Substitutions in a minibinder against a Nocardia protein

The target is the DNA primase/polymerase bifunctional N-terminal domain-containing protein from unclassified Nocardia.

Target sequence: MQFAACQPVLVCGAEFGAIDMPSVLGGHVLPLLSFSSVPVIADSRRTRWTFLVGIAPPQPGPVRADPTLVEYGVVQRARGQRVLLPVSNSGTGSQWANEPAPGGGTPQASSVLASAARVIASMTGLR

Starting binder: MRRRRVRVRIKPAKPRNGTWAFVEVVISDPDDDKSPQKVYVPYRPDGRVPLIWVDPDGNEIELEI

In silico complex, binder last:
Amino acid sequence: MQFAACQPVLVCGAEFGAIDMPSVLGGHVLPLLSFSSVPVIADSRRTRWTFLVGIAPPQPGPVRADPTLVEYGVVQRARGQRVLLPVSNSGTGSQWANEPAPGGGTPQASSVLASAARVIASMTGLR
Amino acid sequence: MRRRRVRVRIKPAKPRNGTWAFVEVVISDPDDDKSPQKVYVPYRPDGRVPLIWVDPDGNEIELEI
């Protein structure tokens, strides 16, 4: 039987994507988001969290990364980049840091990025 | 190249129009000691999320939900 060796992969797109950040930062960001079922994946070493997010329709003009977010390891995955989804009993090492509820929604990417910026500002004493 | 049909059972969910909801996909294979397995995937009634399976040889397989 070979099915258990297959890995489910989500491909980031125009309307659904992912935001990576260090797990310590993610632990402070998660409670700032407004719902209890925010989907978050931890990597195998539990050092990086990946938030699964909805993305608003593209705005006109170039997409800009916030340099402060990038400095602290907060990265939104580009379209076409892949996210490995946890499978129960798989032994693959990635797991939900926060498991989605069936029928639960997702945060918007902008909300996750804004929350991360607020946490970073709080940690560095900037106002 | 080996292909195997996966039995996928989607547990009931309450998807909302224009928003993403997560659905539980149960993967059942009576020959697999790890079965059943669960995957949570995002879903929206007016669209399909590109969800693919990558087998051990790196081949991509699109599954219908």

All structures and outcomes here are computed predictions, and none has been confirmed by experiment.

Round 1 changes binder lysine 38 to histidine. The lysine's backbone hydrogen-bonds to target Ser88. How does the variant compare with the starting design, the first incumbent?

Prediction: It ranks about the same, so the incumbent stays. Histidine adds packing against Ser88 and keeps the hydrogen bonds, which apparently form equally well with either side chain.

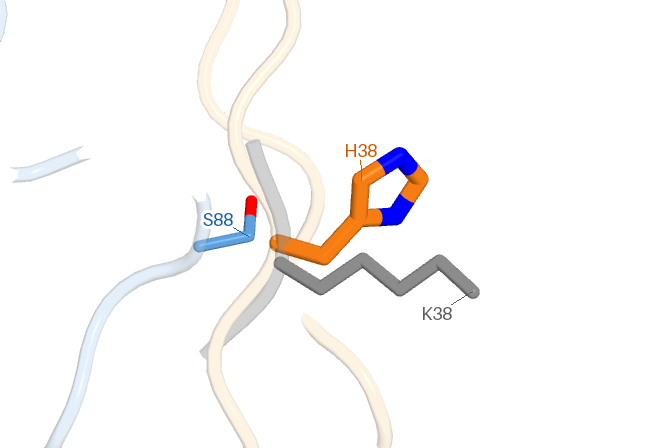
Binder lysine 38 (gray) to histidine (orange), with target Ser88 in blue. In every panel, a dashed line is a polar contact in that particular model; some don't hold up in repeat predictions, and the text doesn't count them.

Round 2 changes phenylalanine 22 to methionine. This strand residue lies against target Phe16, Pro39, Leu52, Pro100 and Thr106, its backbone bonded to Gly103 and Gly104. What happens?

Prediction: The design ranks higher and becomes the incumbent. Methionine keeps these contacts except those with Phe16 and Leu52, and binder Val41 reaches target Leu85. A slimmer nonpolar side chain may settle between the prolines more easily than a rigid ring.

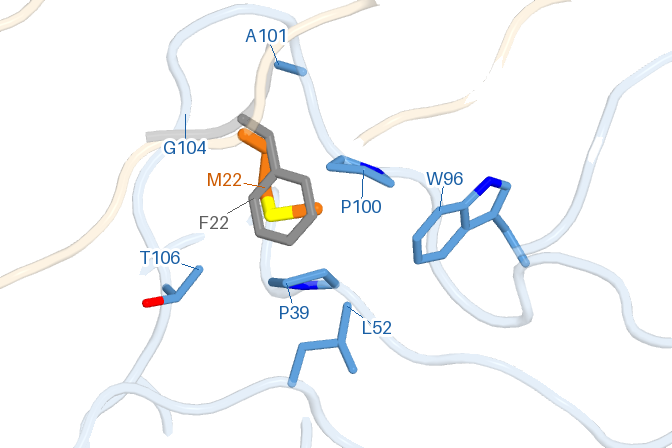
Phenylalanine 22 to methionine, with target Pro39, Leu52, Pro100 and Thr106.

Round 3 changes proline 50 to glutamate. The proline touches target Leu10 and pairs its backbone with Val11. How does glutamate fare?

Prediction: It comes out ahead and is carried forward with Met22. Glutamate keeps the pairing and rests against Val11 instead of Leu10. Proline constrains a strand, so removing it may let this one align better with the target's.

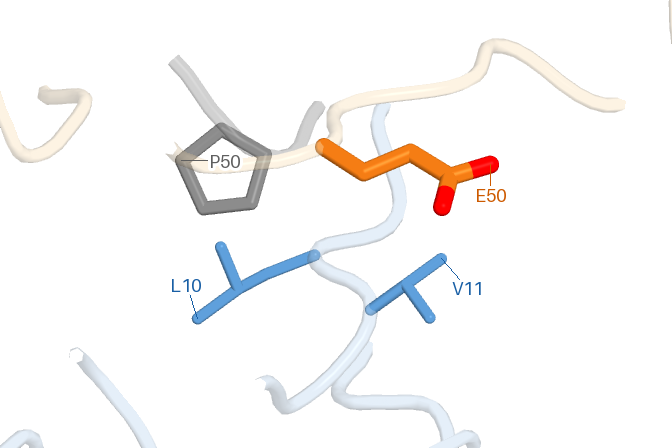
Proline 50 to glutamate, beside target Leu10 and Val11.

Round 4 combines lysine 14 to proline with valine 54 to isoleucine. The lysine, in a loop, has no lasting target contact, while the valine pairs backbones with target Gln7 and touches Val9. What is the effect?

Prediction: The pair ranks lower and is dropped. Neither position changes partners, but binder Arg4 and Val6 lose contact with the target's N-terminal end. Either substitution could be responsible.

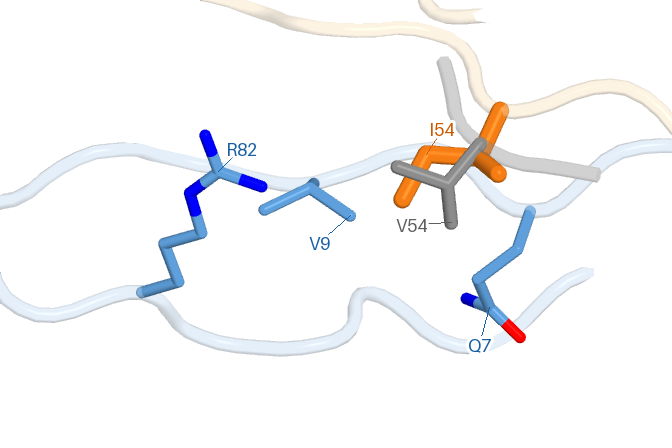
Valine 54 to isoleucine, with target Gln7, Val9 and Arg82.

Round 5 changes isoleucine 52 to glutamate. The isoleucine pairs backbones with target Val9 and lies against Val9, Val11 and Arg82. How does a charge fare here?

Prediction: It comes out behind, and isoleucine stays. Glutamate forms a salt bridge with Arg82 but gives up the packing against Val9. The ion pair probably does not repay the cost of placing a charge against a nonpolar surface.

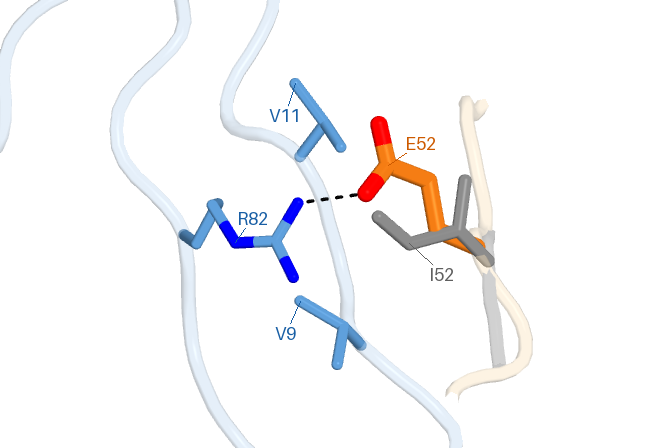
Isoleucine 52 to glutamate, with target Val9, Val11 and Arg82.

Round 6 makes two substitutions, glutamine 37 to leucine and lysine 38 to histidine. The glutamine hydrogen-bonds to the backbone of target Phe3 and Cys6 and touches Phe3 and Val87, while the lysine contacts Ser88. Where does the pair rank?

Prediction: About level with the incumbent, which stays. Histidine preserves the Ser88 contacts, and leucine touches only Phe3. Its nonpolar contact may offset the lost hydrogen bonds.

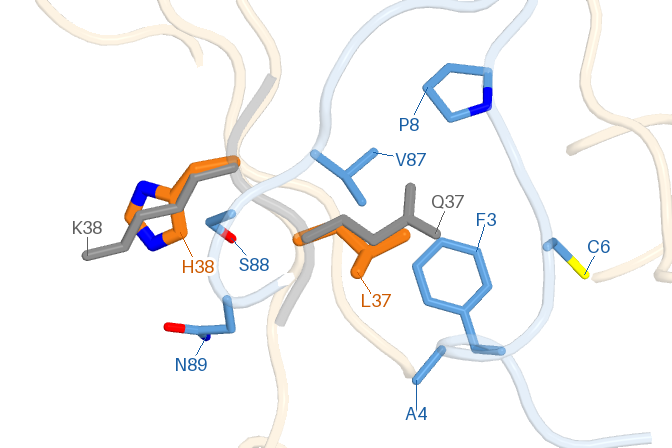
Glutamine 37 to leucine and lysine 38 to histidine, near target Phe3, Cys6, Val87 and Ser88.

Round 7 changes tryptophan 53 to threonine. The tryptophan extends from a strand across target Phe3, Cys6, Gln7 and Pro8. What follows?

Prediction: The design ranks far lower and is discarded. Of those partners, threonine reaches only Cys6. Although it suits strands, it is probably too small to cover this largely nonpolar patch.

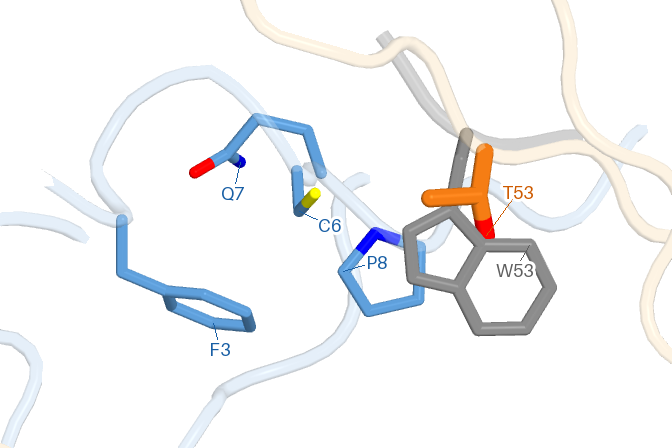
Tryptophan 53 to threonine, with target Phe3, Cys6, Gln7 and Pro8.

Round 8 changes methionine 22 to glutamine. The methionine sits against target Pro39, Pro100 and Thr106. How do the two compare?

Prediction: Glutamine comes out far behind, so methionine remains. It still touches both prolines, keeps the backbone bonds and hydrogen-bonds to Thr106. The likely cost is holding a polar amide between the prolines, away from water.

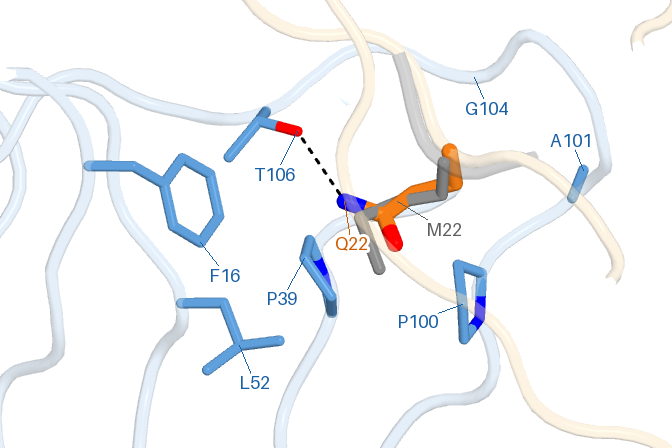
Methionine 22 to glutamine, among target Pro39, Pro100 and Thr106.

Round 9 changes valine 54 to isoleucine alone. The valine pairs with target Gln7 and touches Val9. What does one extra carbon do?

Prediction: The variant ranks lower and is set aside. Local contacts are unchanged, yet binder Arg4 and Val6 again lose the target's N-terminal end. This substitution alone could therefore account for round 4, perhaps by nudging the strand.

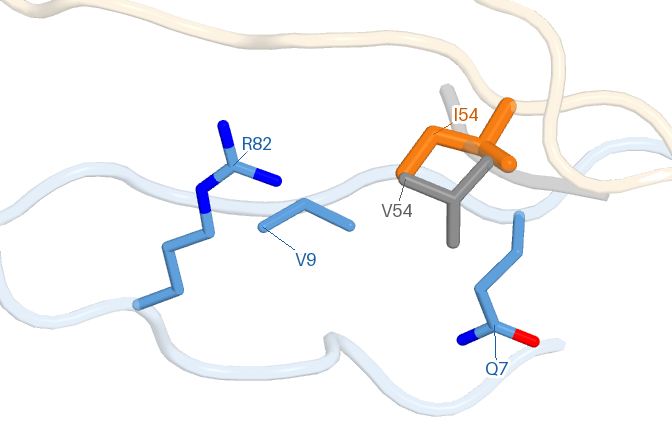
Valine 54 to isoleucine, near target Gln7, Val9 and Arg82.

Round 10 joins serine 35 to histidine with lysine 38 to histidine. The serine, in a loop, only grazes target Ala4 and Asn89, and the lysine contacts Ser88. What is the result?

Prediction: The pair ranks higher, and both histidines join the incumbent. Binder His35 just brushes target Ala4, and His38 keeps the lysine's contacts, so the contacts do not explain the gain. His38 brought no benefit earlier, which points toward His35 or the combination.

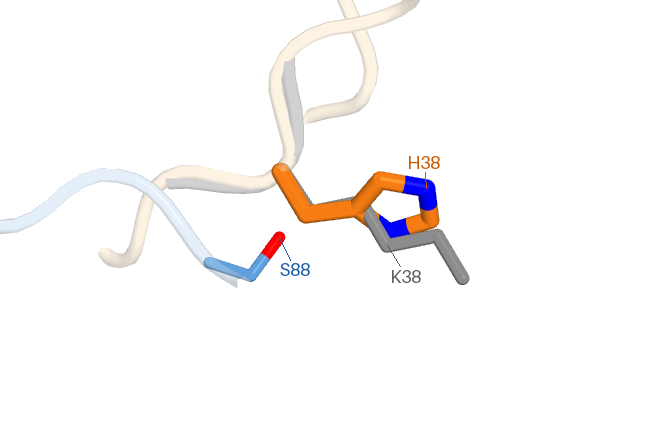
Lysine 38 to histidine, beside target Ser88.

Round 11 combines tyrosine 40 to tryptophan with glycine 47 to lysine. The tyrosine lies against target Trp96, Glu99, Pro100 and Pro102, while the glycine, in a loop, scarcely meets Glu15. How does this fare?

Prediction: It comes out behind, and neither is kept. Tryptophan adds target Ala101 and hydrogen-bonds to Glu99. Lysine forms a salt bridge with Glu15, but binder Arg44 and Arg48 lose their bonds to that residue, so it may merely displace existing partners.

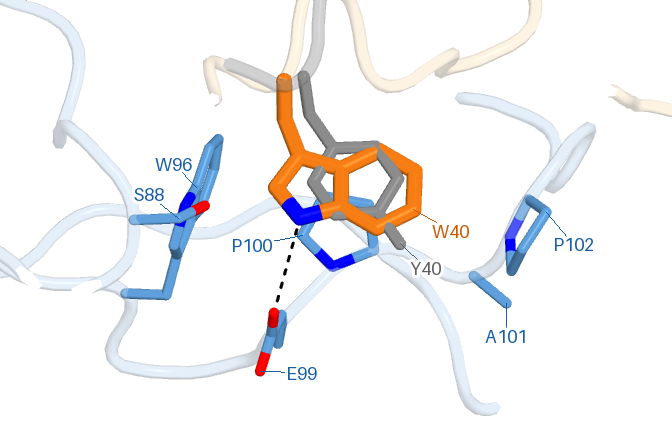
Tyrosine 40 to tryptophan, with target Trp96, Glu99, Pro100, Ala101 and Pro102.

Round 12 applies valine 54 to isoleucine to the incumbent carrying both histidines. The valine still contacts target Gln7 and Val9. What happens in this setting?

Prediction: The ranking is essentially unchanged, and valine stays. Isoleucine makes the same contacts, and this time binder Arg4 and Val6 keep theirs. Its cost seems to depend on the surrounding design.

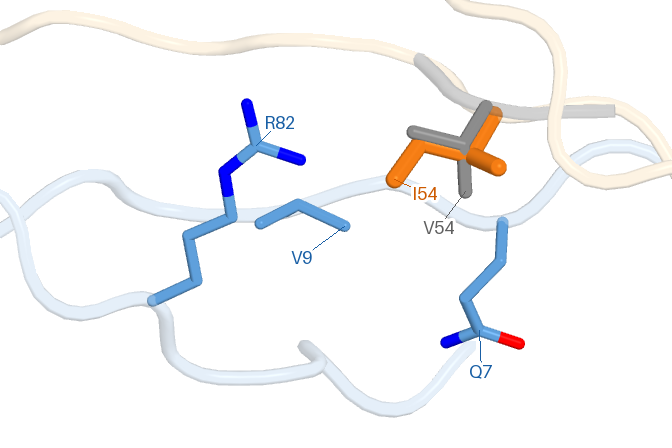
Valine 54 to isoleucine, alongside target Gln7, Val9 and Arg82.

Round 13 pairs glutamine 37 to leucine with glutamate 62 to proline. The glutamine touches target Phe3 and Val87 and bonds to the Cys6 backbone. The glutamate, in a strand, has no stable target contact. Where does the design land?

Prediction: Far behind the incumbent, which stays. Leucine retains only Phe3, and proline gains no partner. Since leucine is tolerated in round 6, distortion of the binder strand by proline is the likelier cause, though it is not tested alone.

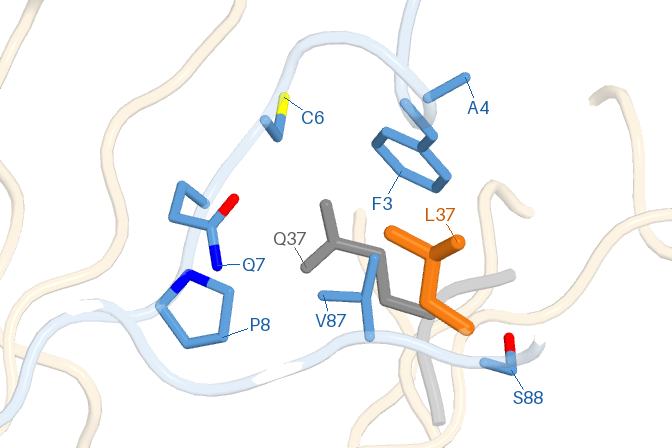
Glutamine 37 to leucine, with target Phe3, Cys6 and Val87.

Round 14 combines alanine 21 to valine with tyrosine 40 to tryptophan. The alanine touches target Gly103, and the tyrosine covers Trp96, Glu99, Pro100 and Pro102. What do larger side chains do?

Prediction: The design ranks about the same and is not adopted. Valine still meets Gly103, and tryptophan again gains target Ala101 and a bond to Glu99. Either aromatic ring seems acceptable, which casts suspicion on the lysine in round 11.

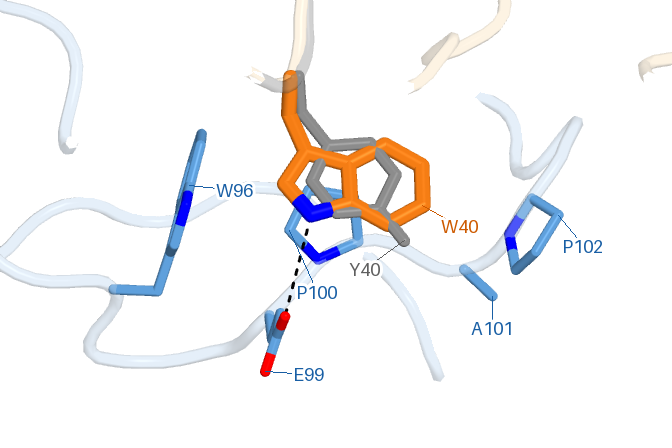
Tyrosine 40 to tryptophan, against target Trp96 and Glu99 through Pro102.

Round 15 changes glutamate 50 to lysine. The glutamate touches target Val11 and pairs with its backbone. What does reversing the charge do?

Prediction: Lysine ranks lower, so glutamate is retained. The Val11 contacts persist, but binder Ile52 loses its packing against target Val9 and Arg82. Charge may matter here as well as strand geometry, although the direct contacts do not show why.

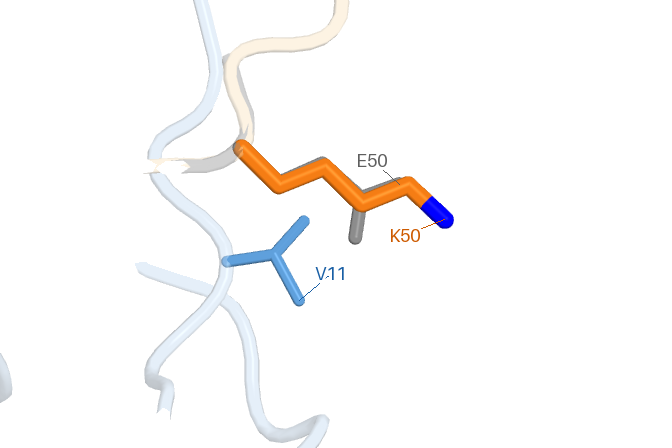
Glutamate 50 to lysine, beside target Val11.

Round 16 combines methionine 22 to threonine with tyrosine 40 to isoleucine. The methionine touches target Pro39, Pro100 and Thr106, and the tyrosine Trp96, Glu99, Pro100 and Pro102. What do smaller side chains do?

Prediction: The result is roughly a tie, and the incumbent stays. Isoleucine keeps Glu99 and Pro100. Threonine keeps Pro100 and the backbone pairing, and hydrogen-bonds to the backbone of target Ala101. Its short, bonded side chain may avoid glutamine's penalty, though the two substitutions cannot be separated.

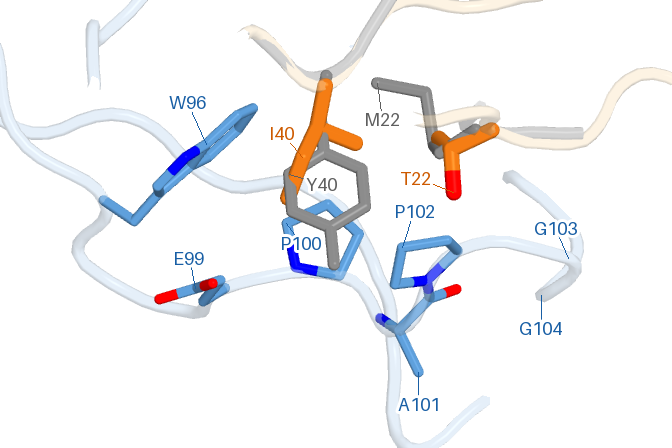
Methionine 22 to threonine and tyrosine 40 to isoleucine, with target Trp96 and Glu99 through Gly104.

The best design carries Met22, His35, His38 and Glu50. It ranks far higher than the start, and its interface is predicted with confidence.

Final binder: MRRRRVRVRIKPAKPRNGTWAMVEVVISDPDDDKHPQHVYVPYRPDGRVELIWVDPDGNEIELEI

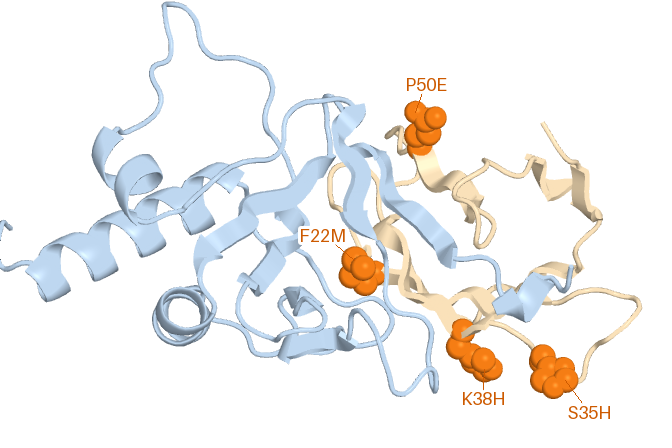
The final complex, with the target pale blue, the binder pale orange and the side chains that differ from the start as orange spheres.

What does this target want from a binder? The predictions favor backbone pairing supported by nonpolar packing. Binder positions 50, 52 and 54 pair with target Val11, Val9 and Gln7. Along that binder strand, the preferred residues are glutamate at 50, a nonpolar side chain at 52, a large aromatic at 53 and valine at 54. Binder position 22 pairs with target Gly103 and Gly104 and does best with slim, nonpolar methionine, while threonine is tolerated alongside isoleucine at 40. Binder position 38 holds target Ser88 mainly through its backbone, and histidines at 35 and 38 are favored together.

The predictions argue most strongly against shrinking binder Trp53, placing glutamine at 22 and, less certainly, putting proline in the strand at 62. They also disfavor glutamate at 52 and lysine at 50, and show that a new salt bridge or hydrogen bond does not by itself make a design rank higher.